Biochemist: The surface this antibody Fv covers spans two helices and nearby loops of signal recognition particle 19 kDa protein, from an unclassified Candidatus Bathyarchaeota archaeon.

The target sequence, possibly a single domain, is MIVLWPVYFDSAVTWGEGRRIPKSMAIRTPNTEDIVKAAVSVGLKAELQPSVAHPRHPWIKTGYVLVETKEPKAKVIKLIASKFPRGV

The starting heavy (HC) and light (LC) variable domains are VH: EVKLVESGGGLVQPGGSRKLSCAASGFTDDDNATAWVRQAPGKGPEWVAFIVTIIDQTYYADTVTGRFTISRENAKNTLYLEMSSLRSEDTAMYYCAREDVGIQFATPLAYWGQGTSVTVSS VL: DVVMTQTPLSLPVSLGDQASISCRSSQSLQFRYYDLLLHWYLQKPGQSPKLLIYKASERDSGVPDRFSGSGSGTDFTLKISRVEAEDLGVYFCSQYFQYEYTFGGGTKLEIK

Structure prediction before any mutation:
């Protein structure tokens, strides 16, 4: 199981602030529902964990997504990001 | 104009080897997934091997694991399937197929070649 | 291992008839958005399979609106409201899960 935070995919966030993909693959205002949907669309089992804050942004309870995978976390993040709508 | 063209099929004896190629044209981006799918006469398709290019990972059906190898040559935009220890049950039409990155939240095999036939017979 | 079971195996029709083709998955996927995994293909005689419907109900580009897909859980249906000669061939459902594509055995739509 790996933990995926919405901040990983946020085009408005720098790498140092928590983005984990290139800005060209990122989207505005990512949410846990889109992350679950994208993960399922590439054949992964995913569970939503609501009402939890990322340590770098303790004032925002975005939740996170748990994904079952044998692949390295960085690769899974890129794969999931590839299924987001472009131009949002 | 997207096009996939398979080649390299033919007649081979049991225990033999063969290398299939799939030439791709008209694709503008790296796709997430490219596959070999085979179809025995009168049967449904059977997925054989899958490469997820964005993460550089390969996956195989249990029926071919250890005998087949999927690979890609980016400079030629070509997908390969190296087959060894061939058996009569490997006799089929072999297709290459690709996903369409423009389809959001799904990974159907949107593009298919015309196939190349492999016959394993003594 | 997932098995996709299609019924009927052969469906004889007259042109203009309605047709209904069923697909059942042996695996109950009990998580949200599992319908994103179910796709339909048409293989016309002498041709390779072509994508027809994806995500259980979304028509691919150029697919006529007489085709509709539906279903949930393990049971999915493809319907053709009025069969035309160009619709004849073998229909396959598929499911994609954990990097495994599984296809049904097919339903042959043919003239009576």

Structural biologist: That surface mixes hydrophobic and charged side chains. Every structure and binding effect here is computed, not observed. Numbering runs sequentially along each chain, and residues without HC or LC belong to the target.

Biochemist: Would tyrosine in place of HC Phe105, with lysine in place of LC Arg32, bind less well than the start?

Structural biologist: No, it is predicted to bind better, and becomes the working design. In the third heavy loop, HC Tyr105 keeps the ring's contacts with Asp34, Lys37, Ala38 and Pro85, adding Phe84, a hydrogen bond to Asp34 and a backbone bond with Lys83. LC Lys32 gives up a salt bridge to Glu33. This pair alone cannot apportion the credit.

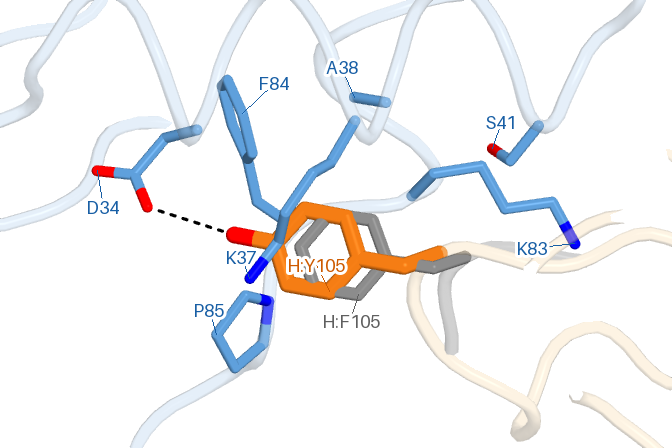
Tyrosine in place of HC Phe105 near Asp34 and Phe84, with the old side chain gray, the new orange and target residues blue. In every panel, a dashed line is a polar contact in that particular model; the text counts only contacts that most of the models share.

Biochemist: How does binding shift, if at all, with aspartate in place of LC Tyr96 and arginine in place of LC Tyr99?

Structural biologist: Sharply downward in the prediction, with no reliable pose. These third light loop tyrosines cover Val42, Gly43 and Leu44. Charges probably suit that nonpolar stretch poorly, though either edit could be responsible.

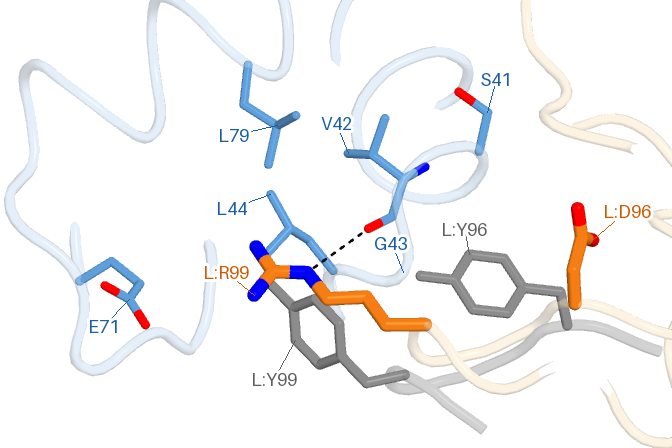
Aspartate in place of LC Tyr96 and arginine in place of LC Tyr99, with Val42, Gly43 and Leu44.

Biochemist: Does phenylalanine in place of HC Tyr105, with tryptophan in place of LC Tyr99, strengthen, weaken or preserve binding?

Structural biologist: Strengthens it, by this estimate, so both carry forward. HC Phe105 loses the Asp34 hydrogen bond but keeps its packing. LC Trp99 still lies against Gly43 and Leu44 and adds a hydrogen bond to the Gly43 backbone, while LC Tyr96 gains one to the Val42 backbone. An indole offers both a broad face and a donor, which may suit this loop.

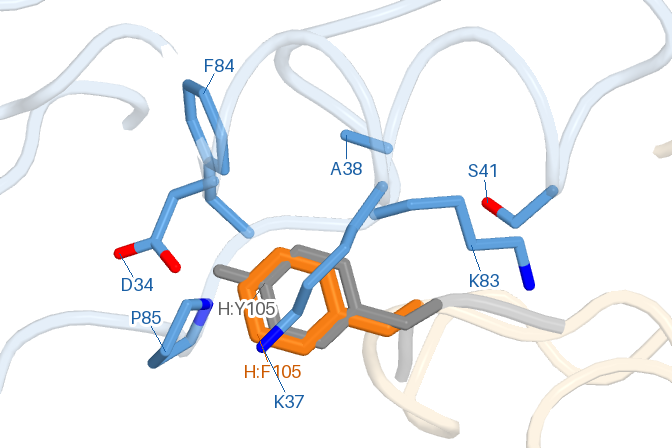
Phenylalanine in place of HC Tyr105, with Asp34, Lys37 and Phe84.

Biochemist: How do lysine in place of HC Gln57, valine in place of HC Ala106 and phenylalanine in place of LC Tyr96 stack up together?

Structural biologist: Far behind the working design, as modelled, and without a dependable pose. The original residues hydrogen-bond to Glu71, Lys83 and the Val42 backbone, respectively. Valine might crowd the loop, and phenylalanine lacks the hydroxyl, but the three effects cannot be separated.

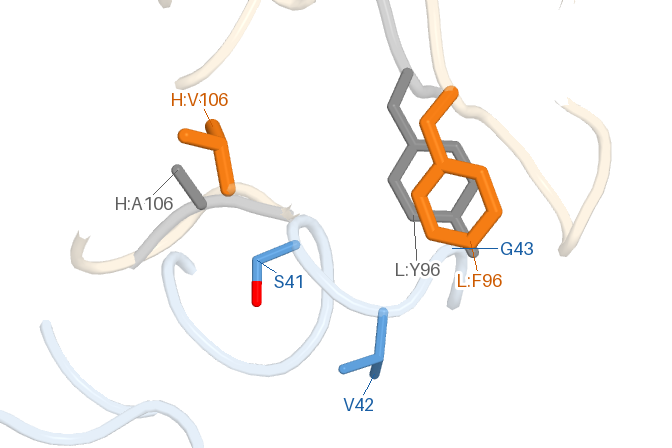
Phenylalanine in place of LC Tyr96 and valine in place of HC Ala106, with Ser41, Val42 and Gly43.

Biochemist: Which binds more tightly, the working design or one with leucine in place of LC Phe97?

Structural biologist: The working design is predicted to. LC Phe97 rests on Val40, whereas leucine meets Gly43 instead. Some contacts appear elsewhere, but HC Val52 leaves Leu79 and HC Gln57 loses its Glu71 bond. The ring may help seat the whole Fv.

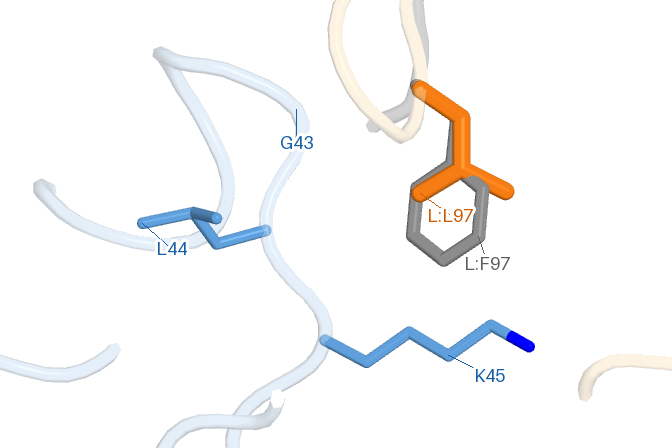
Leucine in place of LC Phe97 near Gly43, Leu44 and Lys45, with the old binder laid onto the new pose.

Biochemist: Would tyrosine in place of HC Phe105, with glycine in place of LC Trp99, bind less well?

Structural biologist: Yes, far less well in the prediction. HC Tyr105 regains the Asp34 bond, but LC Gly99 only grazes Gly43, losing that backbone bond and the Leu44 contact. Removing the indole is the likelier cause.

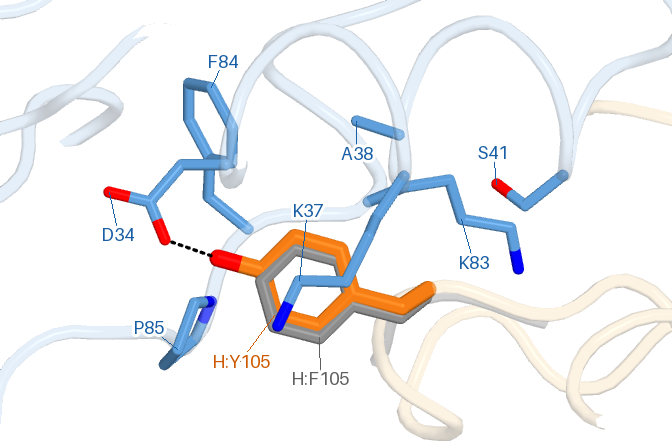
Tyrosine in place of HC Phe105, with Asp34, Ala38 and Pro85.

Biochemist: How does binding shift with glutamate in place of both HC Val101 and LC Tyr33?

Structural biologist: The computed shift is steeply downward, and no pose is trustworthy. HC Val101 only skims Ser82, Lys83 and Arg86, but LC Tyr33 lies against Lys37 and hydrogen-bonds to the target's Glu33. Replacing that ring with an acid plausibly sets two negative charges together, although the heavy edit may contribute.

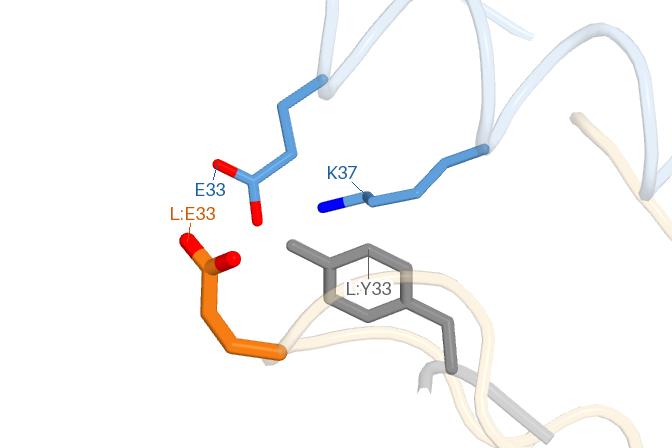
Glutamate in place of LC Tyr33 near the target's Glu33 and Lys37, with the variant laid onto the earlier pose.

Biochemist: What is your estimate for tyrosine in place of HC Phe105 by itself?

Structural biologist: It strengthens predicted binding and joins the working design. The packing stays, and the hydroxyl adds the Asp34 bond, the likely source of the gain. This design also differs from the earlier glycine variant only at LC position 99, which ties that large loss to removing tryptophan.

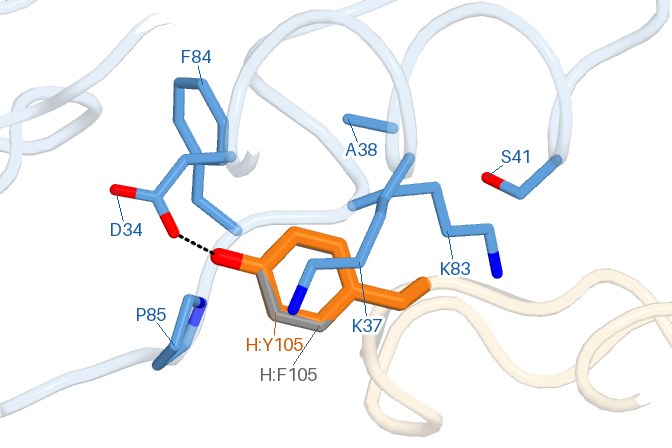
Tyrosine in place of HC Phe105, with Asp34, Lys37 and Lys83.

Biochemist: How does glutamine in place of LC Phe31 stack up?

Structural biologist: Far behind, computationally. In the first light loop, phenylalanine covers Val40, while glutamine merely brushes Ala46. Despite new contacts from the third light loop, the heavy chain loses bonds to Glu71 and Lys83. Val40 seems to need a hydrophobic partner here.

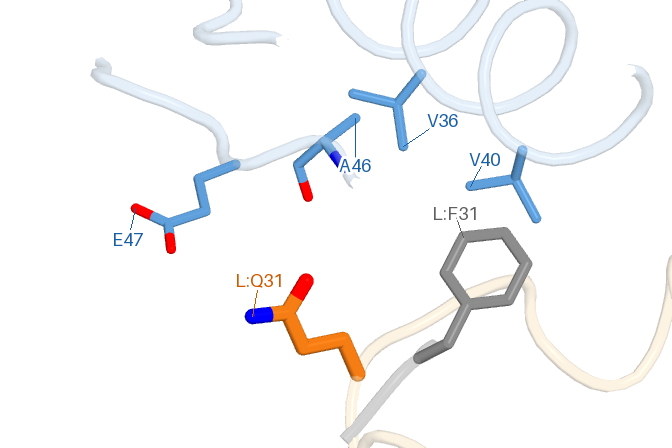
Glutamine in place of LC Phe31, with Val36, Val40 and Ala46.

Biochemist: Which binds more tightly, the working design or one with valine in place of HC Ile103?

Structural biologist: The working design, as modelled. The backbone of HC Ile103 hydrogen-bonds to Lys83; valine hardly reaches that residue, and HC Ile55 loses touch with Glu71. The contacts don't explain why a shorter side chain costs a backbone bond.

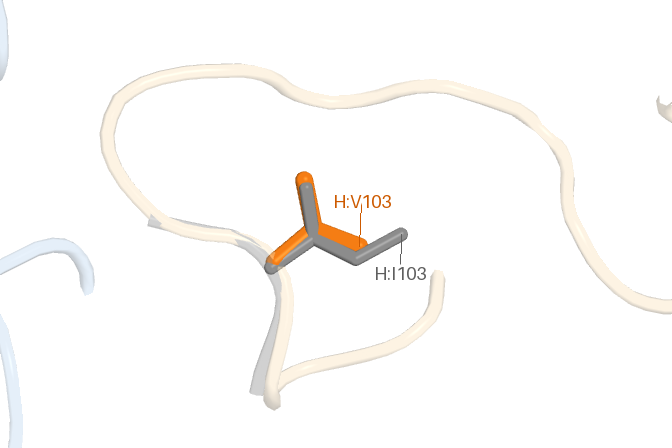
Valine in place of HC Ile103, with no target residue close enough to draw.

Biochemist: Would phenylalanine in place of HC Ile55, with leucine in place of HC Thr107, bind less well?

Structural biologist: Yes, much less well by prediction, with no convincing pose. HC Ile55, in the second heavy loop, sits against Glu71, Lys75 and Leu79. HC Thr107 hydrogen-bonds to the Ser41 backbone, which a leucine side chain cannot do. Both edits add bulk, so the cause is unresolved.

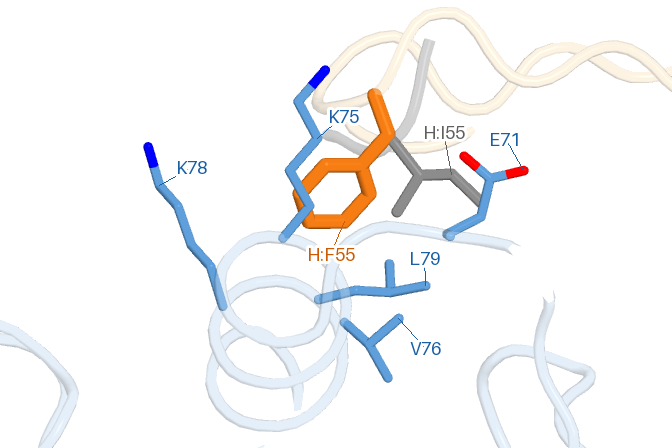
Phenylalanine in place of HC Ile55 near Glu71, Lys75 and Leu79, with the variant laid onto the earlier pose.

Biochemist: How does binding shift with phenylalanine in place of HC Tyr105 and serine in place of HC Thr107?

Structural biologist: Strongly downward, in the model. Serine keeps the Ser41 bond and adds one to Lys83, but HC Phe105 loses its Asp34 and Lys83 bonds and its Pro85 contact. HC Gln57 and HC Ile103 lose their bonds too. Phenylalanine kept more contacts alongside threonine, so threonine's methyl may help shape the loop.

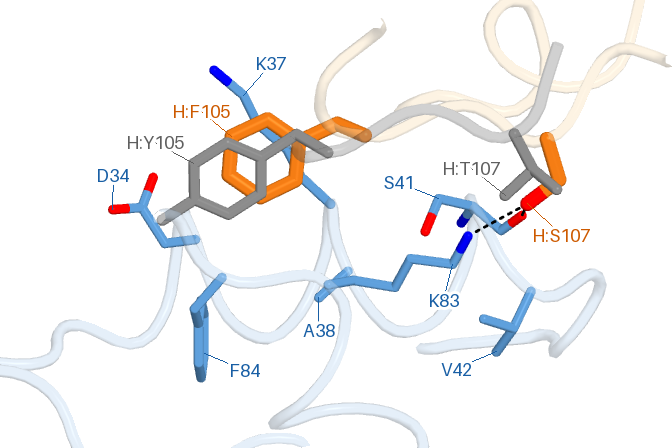
Phenylalanine in place of HC Tyr105 and serine in place of HC Thr107, with Asp34, Ser41 and Lys83.

Biochemist: What is your estimate for proline in place of HC Gln104, leucine in place of HC Thr107 and arginine in place of LC Trp99?

Structural biologist: Together they greatly weaken predicted binding, leaving the pose uncertain. HC Gln104 normally touches Pro85. The other edits remove threonine's hydroxyl from Ser41 and the indole from Val42, Gly43 and Leu44. Both of those substitutions appear in earlier large losses, though never alone.

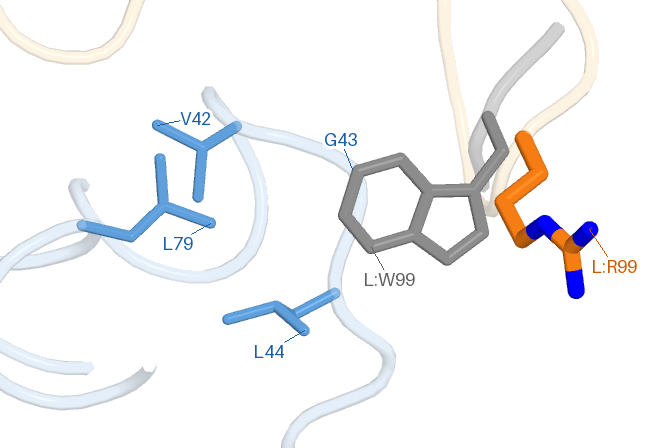
Arginine in place of LC Trp99 near Val42, Gly43 and Leu44, with the variant laid onto the earlier pose.

Biochemist: How do proline in place of HC Gln104, glycine in place of LC Tyr34 and proline in place of LC Asp35 stack up?

Structural biologist: Ahead in the prediction, and all three carry forward. HC Pro104 keeps the Pro85 contact. Neither replaced light residue touches the target consistently, but LC Pro35 now presses against Lys37 and Val40, LC Gly34 grazes Lys37, and LC Tyr33 reaches Leu48. The light loop's polar bonds to Glu33 disappear, as does HC Tyr105's bond to Asp34. Added packing may outweigh them, but no single edit can claim the gain.

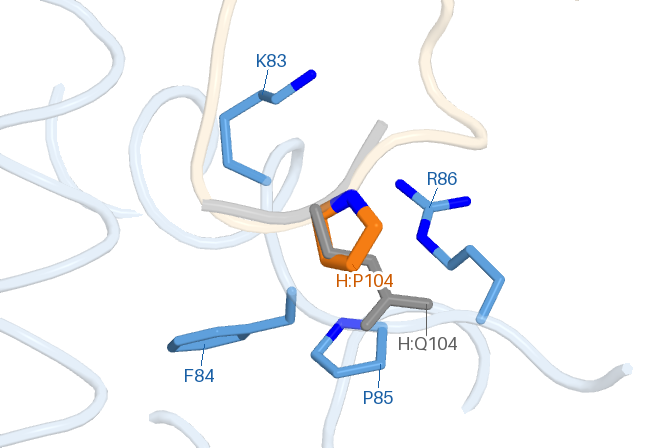
Proline in place of HC Gln104, with Phe84, Pro85 and Arg86.

Biochemist: Which binds more tightly, the working design or one with methionine in place of LC Leu37?

Structural biologist: The prediction favors the working design. Leucine touches Val40 and Ser41, methionine only Ser41. A few contacts form elsewhere, but HC Gln57 and HC Ile103 lose their hydrogen bonds. Branched leucine probably fits Val40 better.

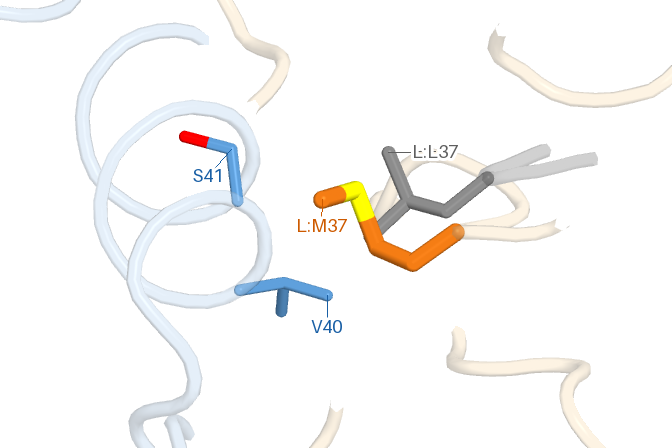
Methionine in place of LC Leu37, with Val40 and Ser41.

Biochemist: Would phenylalanine in place of both HC Ile55 and LC Tyr96 bind less well?

Structural biologist: No, about as well by prediction, so the working design stays. HC Phe55 adds Val76 to its contacts, while LC Phe96 keeps its packing but loses the Val42 backbone bond, and HC Gln57 leaves Glu71. Gains and losses may cancel. This hints that the earlier large losses involving these phenylalanines came from their companion edits, though the background differs.

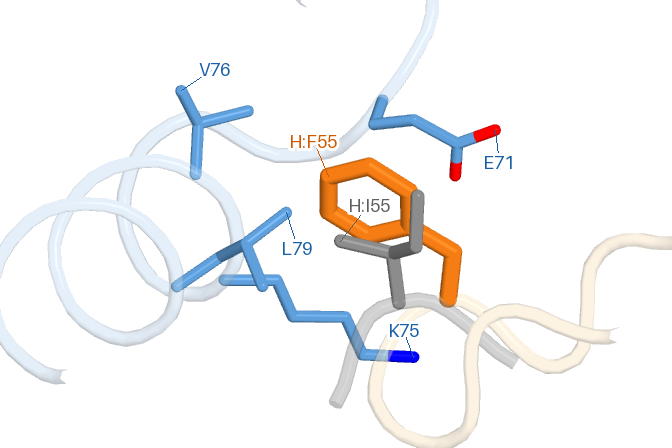
Phenylalanine in place of HC Ile55, with Lys75, Val76 and Leu79.

Biochemist: Which design is best overall?

Structural biologist: The one carrying HC Pro104 and HC Tyr105 with LC Lys32, LC Gly34, LC Pro35 and LC Trp99. It is predicted to bind far better than the start, with a confidently modelled interface.

Its sequences are VH: EVKLVESGGGLVQPGGSRKLSCAASGFTDDDNATAWVRQAPGKGPEWVAFIVTIIDQTYYADTVTGRFTISRENAKNTLYLEMSSLRSEDTAMYYCAREDVGIPYATPLAYWGQGTSVTVSS VL: DVVMTQTPLSLPVSLGDQASISCRSSQSLQFKYGPLLLHWYLQKPGQSPKLLIYKASERDSGVPDRFSGSGSGTDFTLKISRVEAEDLGVYFCSQYFQWEYTFGGGTKLEIK

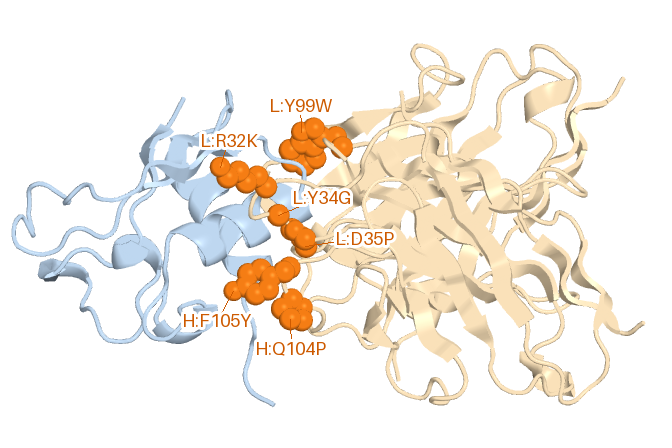
The whole final complex, with the target pale blue, the binder pale orange and side chains that differ from the start as orange spheres.

Biochemist: What does this target want from a binder?

Structural biologist: The predictions favor hydrophobic cover around Val40, from LC Phe31, LC Leu37 and the loop bearing LC Pro35, with LC Phe97 retained nearby. Along Val42 to Leu44 they favor aromatics that can hydrogen-bond to backbone, especially LC Trp99, with LC Tyr96 beside it. On the heavy side, they favor HC Tyr105 between Lys37 and Pro85, HC Thr107 at Ser41, HC Ile103 bonding to Lys83, and a hydrophobic residue at HC position 55 against Leu79. The polar bonds to Glu33 and Asp34 appear expendable when packing improves.

They disfavor stripping the ring from LC positions 31, 97 or 99, or shortening HC Ile103. Charges replacing the light chain's contact aromatics, and substitutes for HC Thr107, also look risky, though that evidence comes only from combined edits.